Side-chain edits in a minibinder against a DUF241 domain-containing protein

The target is a DUF241 domain-containing protein from Eucalypteae, possibly a single domain of it.

Target sequence: MAISSSKCGSNCHVRSISLPSRSHPTTLRIVDLINKLQSSWDEASTSSSGSICARLSGLEGVYVCLDDLLNIRSTQQTLSCSQREEFINELLDGSIQLLDVCDYIRQTLSCLKEQVSALQSALRRRKGESGIEMGVAEYTNFRKRMKKDTKRLMAVLRKMAAKFEDGQLENEDHHLSSVMRVVRDANLLSTSIFQSLLSFMAIQMSRPNRQISKWSIVSKLVHSKGAISCDEEDKQEAVNELESVDCTLTTMCKHMSREGADIEKLQVTQCKLEDLEIGIGRIEDALEGLYRCLIGTRASLLNIMSQ

Starting binder sequence: MTKEEFKKKMIELIEQSLKLVEEMEKLVEAYSGELNKKDTASIALDLAYAGLYLDRAQNIVEEMN

This is the structural model for those sequences.
Amino acid sequence: MAISSSKCGSNCHVRSISLPSRSHPTTLRIVDLINKLQSSWDEASTSSSGSICARLSGLEGVYVCLDDLLNIRSTQQTLSCSQREEFINELLDGSIQLLDVCDYIRQTLSCLKEQVSALQSALRRRKGESGIEMGVAEYTNFRKRMKKDTKRLMAVLRKMAAKFEDGQLENEDHHLSSVMRVVRDANLLSTSIFQSLLSFMAIQMSRPNRQISKWSIVSKLVHSKGAISCDEEDKQEAVNELESVDCTLTTMCKHMSREGADIEKLQVTQCKLEDLEIGIGRIEDALEGLYRCLIGTRASLLNIMSQ
Amino acid sequence: MTKEEFKKKMIELIEQSLKLVEEMEKLVEAYSGELNKKDTASIALDLAYAGLYLDRAQNIVEEMN
């Protein structure tokens, strides 16, 4: 009768697990991951491919935990109830919307990678300035179309975010409400990270360098002690790898028109294209990981629905 | 019909379609306060996608040899 194994060293780990929590530990872990992603990101410093990759990888981690949450028995029982069909349909709708945008971005990056490769080949093969100019013109026309398409996709993301914010959160079941809340927050975070990626691809929605200067002024007001503003000066002129290539190509072509080909400027351009190709590849890999997680999450939702 | 006639007609129709999408977006926005919020959000999102894909189709037509 004596009995309770809670008597042996029990304070160390049983109390942590057995203490009631208003929210399931997995839900709390998702909230913690979301908060860490949001707090670690500094828009004044954040336009590199490395920064985008870090955000995408963190978002992948959020959806891995979300899939764990969807596979917990209490979650499945709550969602599979027939009076909850509207909630699971809402989650399914959100999942396909994110998959559609993710796939669109993946295809756009694939096209960009092909265009970078074609431009690299044109620069390596150059025997005359005409061949280089034609390769640059083709790349520049693609970039114009890409920026136009990105502007429309940004509008899609804004409408999607508004739709997610209007999703139902209030319910008498505390666990269901927590699940719906963390799914909404993960989906909203996804739209924000995709918007950051689109800004990387298209640079800006309304910017000469003045928008970057505006954010620098805000940073100065926040730091109050001066030291931080010195660290950020290296970043405000170079927006990202894509804009760096665009600017370098413009400069190179103007110089070529006046003075002919310059081997030094060609070499700089080739180096920047190599850096860009590596960055695009890393973003593609991060997106593939996230895309697979989004598919997995949707599969879990469909499995719950079929019960 | 020649290829050039096909491209010209397709671009004309796509431009008209984009204008209609814009008009529908404005209509949804103007009357959103009188409508179910879930439905108007879904319509607005679908119209944004329609604009995106019409623009993509236009780019493809312009690039055809």

All structures and binding effects are computed, not measured.

The first variant of the binder has histidine in place of Ser42, glutamate in place of Ala44, valine in place of Ala48 and phenylalanine in place of Tyr49. Ser42 hydrogen-bonds to target Lys163, Ala44 grazes target Lys159, and the other two rest on target Val156. The variant is predicted to bind worse than the starting design and is dropped. It yields no reliable pose to explain why.

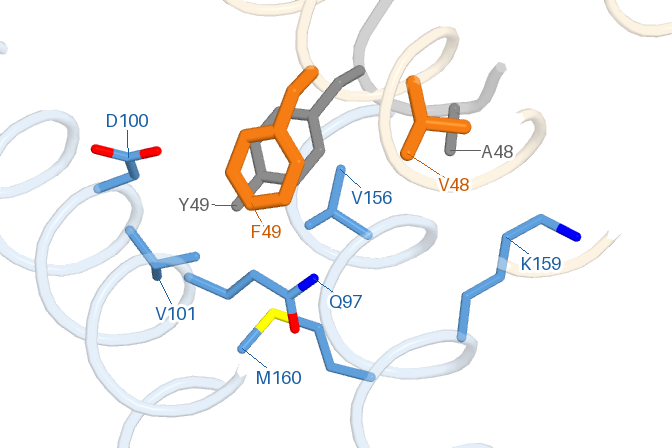
Phenylalanine in place of Tyr49 and valine in place of Ala48 near target Val156, with old side chains gray, new ones orange and target residues blue. In every panel, a dashed line is a polar contact in that particular model; only those that persist from model to model count as bonds in the text.

The next variant has alanine in place of Gly51, which only brushes target Arg152. Predicted affinity rises sharply, making this the best design so far. The added methyl packs against that arginine and probably steadies the binder's second helix, although binder Lys38 loses its salt bridge to target Glu86.

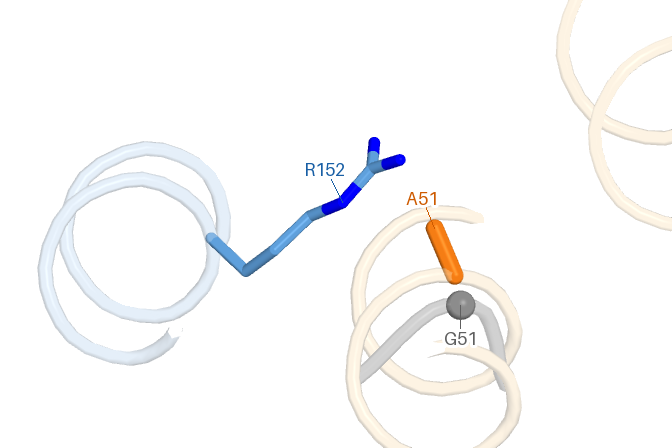
Alanine in place of Gly51, beside target Arg152.

Glutamate in place of Leu35, tryptophan in place of Tyr49, serine in place of Ala51 and phenylalanine in place of Tyr53 come together. Tyr49 meets target Val156 and Ala51 target Arg152, while the others make little or no contact. The set is predicted to be harmless but no improvement, and is not kept. The tryptophan hydrogen-bonds to target Gln97 and packs more widely, a gain perhaps offset by serine's weaker helix preference.

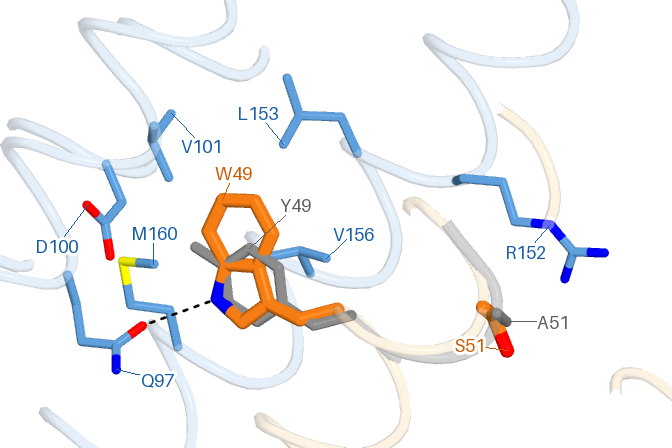
Tryptophan in place of Tyr49 and serine in place of Ala51, with target Gln97, Arg152 and Val156.

Another variant has methionine in place of Leu18, lysine in place of Leu45, asparagine in place of Asp55 and leucine in place of Glu63. Leu18 skims target Arg152, and Leu45 lies against target Gln97, Val156, Lys159 and Met160. The two acids form salt bridges with target Arg152 and Arg145, respectively. The combination is computed to be strongly unfavorable. No dependable pose emerges, though putting a charge into the partly nonpolar site of Leu45 is a plausible cause.

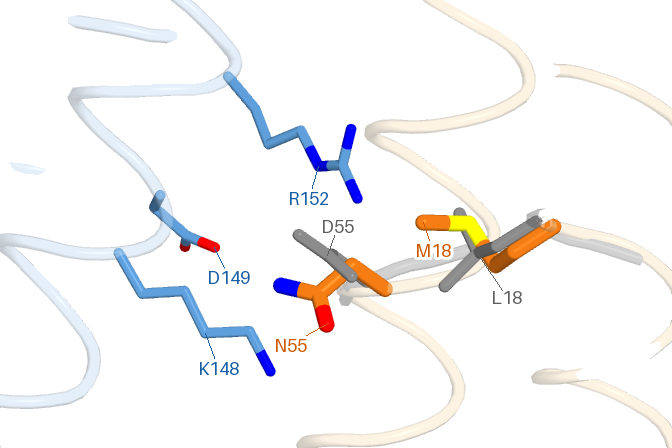
Asparagine in place of Asp55 and methionine in place of Leu18, overlaid on the earlier pose near target Lys148, Asp149 and Arg152.

Glutamate in place of Leu35 and tryptophan in place of Tyr49 return, with aspartate in place of Ser42 and serine in place of Ala44. Leu35 has no steady partner, while Tyr49 touches target Val156, Ser42 grazes target Lys163 and Ala44 meets target Lys159. This variant is predicted to bind better and is carried forward. Trp49 hydrogen-bonds to target Gln97 and covers target Asp100, Val101, Leu153 and Val156. Asp42 forms a salt bridge with target Lys163, and Ser44 a hydrogen bond with target Lys159. Any of these may contribute.

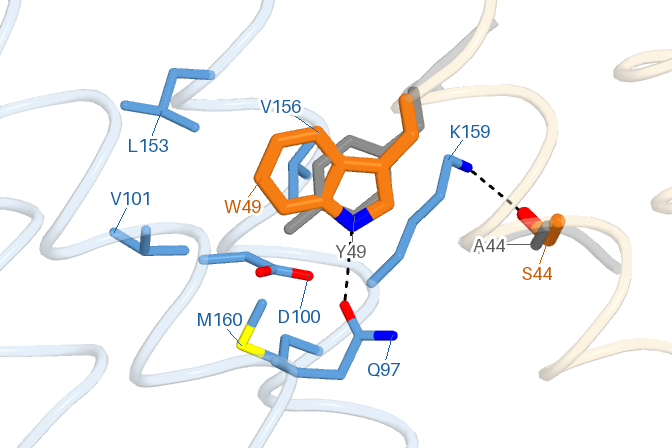
Tryptophan in place of Tyr49 and serine in place of Ala44, with target Gln97, Val156 and Lys159.

Next come isoleucine in place of Leu27, alanine in place of Ser44, phenylalanine in place of Trp49 and glycine in place of Ala51. Leu27 is off the interface, and the others hold the contacts just described. Predicted affinity falls steeply. The hydrogen bonds to target Lys159 and Gln97 vanish, and glycine hardly reaches target Arg152, so several losses probably add up.

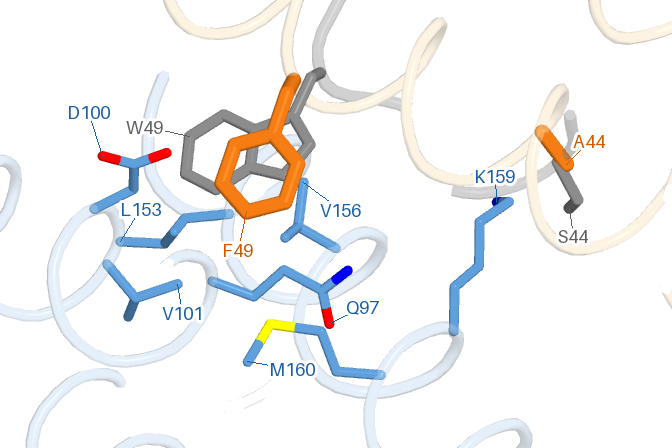
Phenylalanine in place of Trp49 and alanine in place of Ser44, with target Gln97, Val156 and Lys159.

Glutamine in place of Asp55 is tried alone. The aspartate touches target Lys148 and pairs with target Arg152, but sits near the like-charged target Asp149. The edit is predicted to be very harmful. The binder adopts a different pose, with Gln55 against target Pro25, Thr26 and Arg29, suggesting that the salt bridge helps position this particular design.

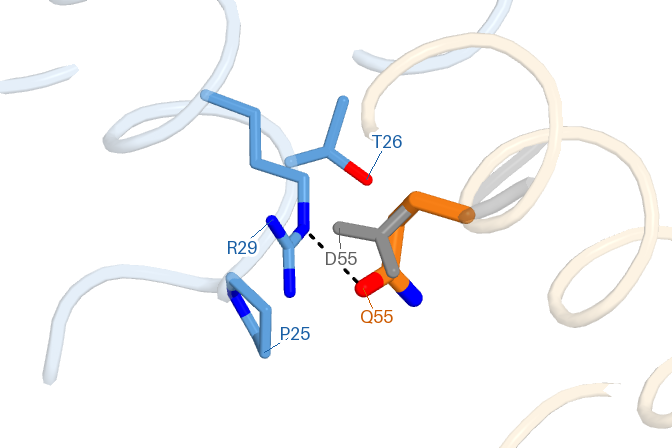
Glutamine in place of Asp55 near target Pro25, Thr26 and Arg29, with the earlier binder overlaid.

A further variant has tryptophan in place of Leu52, proline in place of Asp55, glutamate in place of Arg56 and glutamine in place of Glu63. Leu52 and Arg56 both lean on target Tyr104, and the acids pair with target Arg152 and Arg145. It is predicted to bind far worse than the best design so far. Its placement is uncertain, but proline may disrupt the helix and tryptophan may crowd the interface.

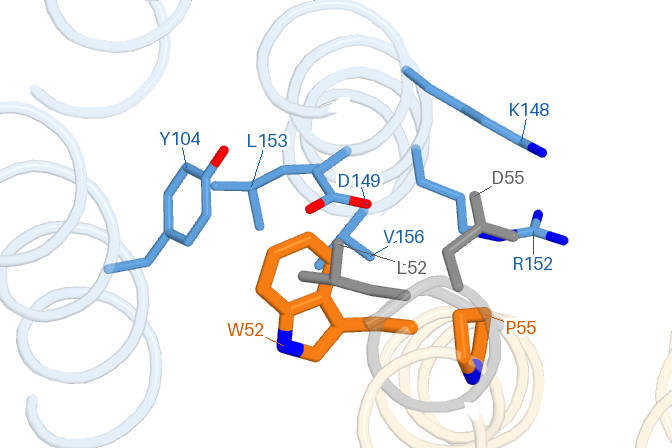
Tryptophan in place of Leu52 and proline in place of Asp55, with target Tyr104, Asp149 and Arg152.

Phenylalanine in place of Leu45, lysine in place of Ala51, asparagine in place of Asp55 and lysine in place of Glu63 follow. Leu45 occupies the site around target Val156, Ala51 and Asp55 meet target Arg152, and Glu63 pairs with target Arg145. These edits are computed to be highly unfavorable. Phenylalanine keeps the leucine's partners, but both acids' salt bridges disappear, Lys51 sits near target Arg152, and binder Trp49 loses its hydrogen bond. Charge repulsion probably contributes.

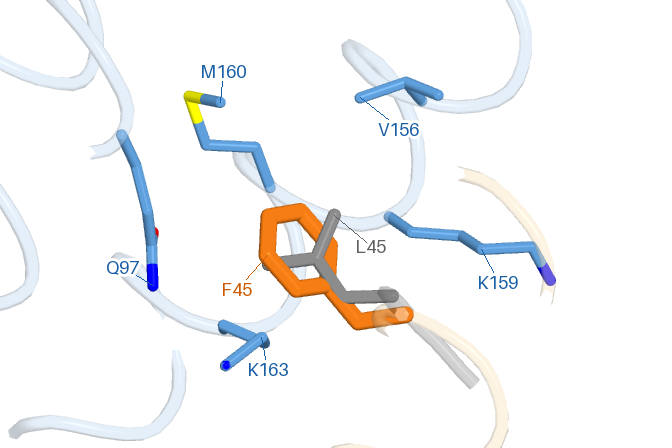
Phenylalanine in place of Leu45, with target Gln97, Val156 and Met160.

Glutamine in place of Asp55 returns alongside glutamine in place of Glu25, aspartate in place of Gly33 and lysine in place of Asp39. Asp55 pairs with target Arg152, Glu25 brushes target Lys159, and the others lack steady partners. Predicted affinity rises, and all four edits are kept. Gln55 now lies against target Lys148, Asp149 and Arg152, presumably relieving repulsion from that aspartate. The other edits add no contacts, leaving the contrast with glutamine alone unexplained.

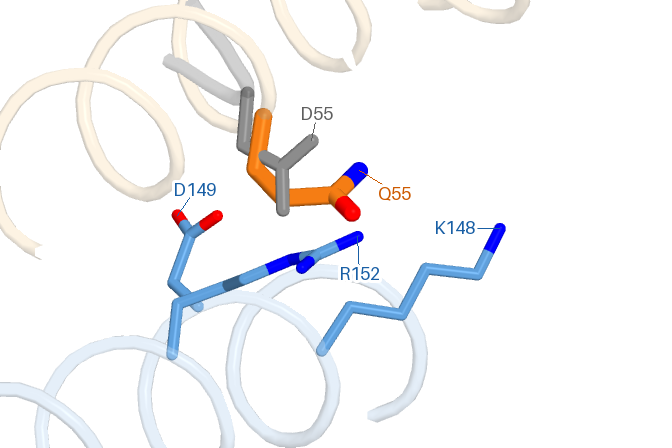
Glutamine in place of Asp55, with target Lys148, Asp149 and Arg152.

The next variant has glutamate in place of Lys19, phenylalanine in place of Tyr53, glutamate in place of Gln58 and proline in place of Glu63. Only Glu63, in a loop, has a steady partner, target Arg145. The set is predicted to be helpful and becomes the best design so far. Proline rests on that arginine without a salt bridge, and binder Asp42 is no longer close to target Asp93, but the contacts do not clearly explain the gain.

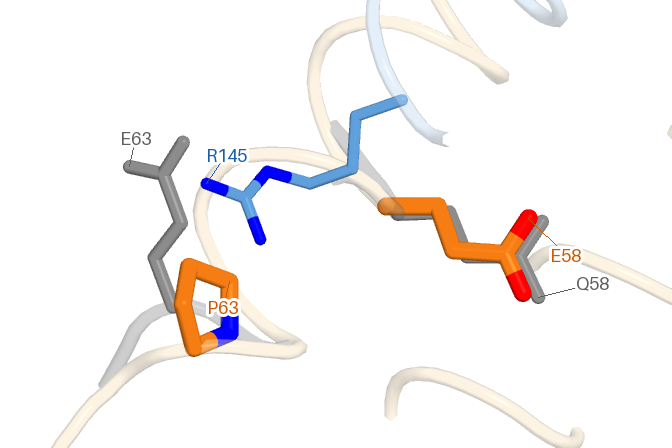
Proline in place of Glu63 and glutamate in place of Gln58, with target Arg145.

Serine in place of Lys37, asparagine in place of Leu45, glycine in place of Arg56 and lysine in place of Pro63 alter residues touching target Asp166, Val156, Tyr104 and Arg145, respectively. Predicted affinity falls a long way. Ser37 and Gly56 lose contact, Asn45 hydrogen-bonds to target Gln97 but leaves target Val156 and Met160, and Lys63 brings a like charge to target Arg145. Lost packing and repulsion are both likely costs.

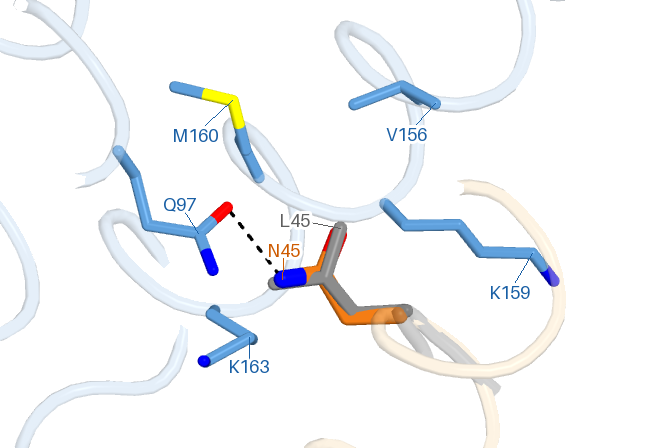
Asparagine in place of Leu45, with target Gln97, Val156 and Met160.

Phenylalanine in place of Leu18 changes a first-helix residue lying against target Arg152. The edit is computed to be roughly neutral and is not kept. The ring touches the same arginine, so its extra bulk apparently adds little.

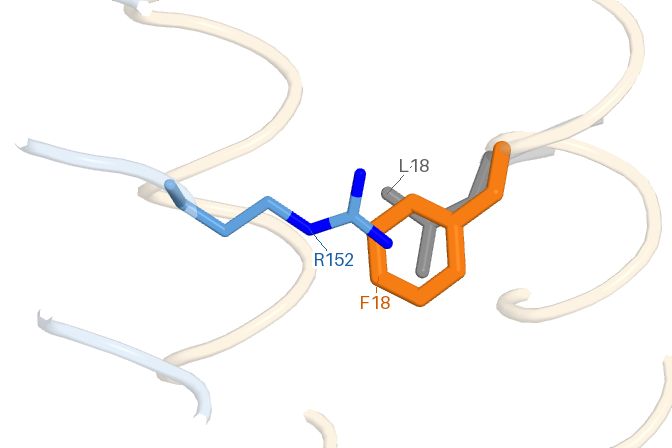
Phenylalanine in place of Leu18, beside target Arg152.

Another variant has glutamine in place of Lys38, tyrosine in place of both Ala51 and Leu52, and methionine in place of Arg56. Lys38 now forms salt bridges with target Glu86 and Glu90, and Ala51 grazes target Arg152. Leu52 contacts target Tyr104, Asp149, Arg152 and Leu153, with Arg56 sharing that tyrosine. The variant is predicted to bind much worse. Without a trustworthy pose, crowding and lost salt bridges are only possible explanations.

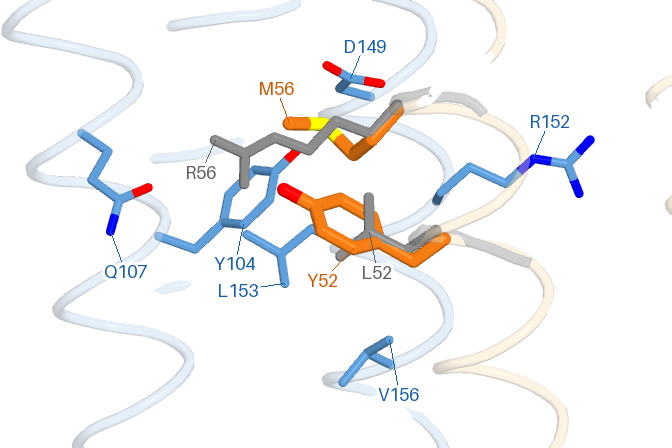
Tyrosine in place of Leu52 and methionine in place of Arg56, overlaid on the earlier pose near target Tyr104, Arg152 and Leu153.

Glutamine in place of Leu45, methionine in place of Leu52, phenylalanine in place of Gln55 and isoleucine in place of Pro63 alter residues touching target Val156, Tyr104, Asp149 and Arg145, respectively. Together they are predicted to be very harmful. Gln45 hydrogen-bonds to target Gln97 and the target backbone, but Met52 and Phe55 lose target Asp149, and Ile63 scarcely reaches target Arg145. The new bonds may not repay the burial of a polar group and the lost packing.

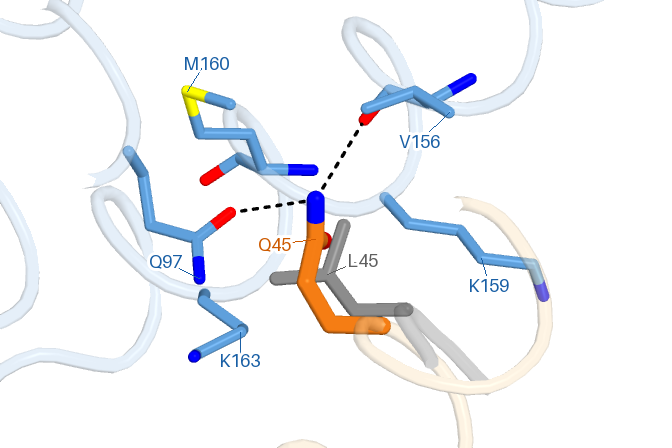
Glutamine in place of Leu45, with target Gln97, Val156 and Met160.

The best design overall, predicted to bind far better than the start, is the variant that introduces Pro63: MTKEEFKKKMIELIEQSLELVEEMQKLVEAYSDEENKKKTADISLDLAWAALFLQRAENIVEPMN

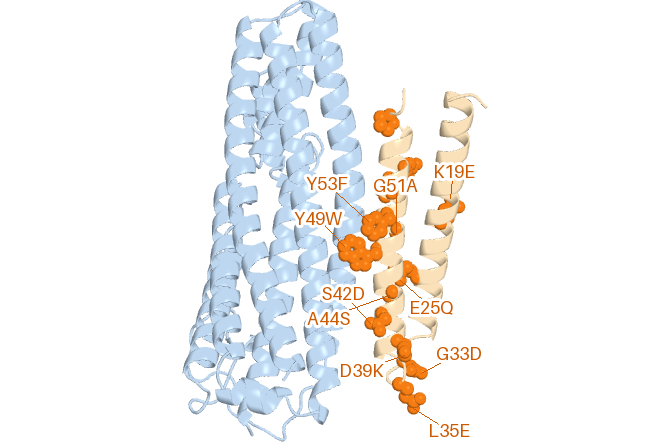
The final complex, with the target pale blue, the binder pale orange and side chains that differ from the start as orange spheres.

The predictions favor an interface carried by the binder's second helix. At its center they favor leucines at 45 and 52 against the target surface around Tyr104, Leu153, Val156 and Met160, small alanines at 48 and 51, and tryptophan at 49, which both packs and hydrogen-bonds to target Gln97. Around this center, the favored design matches Lys38 with target Glu86 and Glu90, Asp42 with target Lys163, Ser44 with target Lys159, and Asn59 and Pro63 with target Arg145. Glutamine at 55 is favored only alongside other edits, and Ala51 is the only gain traced to a single edit. The predictions disfavor variants with polar or charged residues at 45, large aromatics at 52, glycine or proline within the contact helix, or lysines facing target Arg145 and Arg152, although most of this evidence comes from combined edits.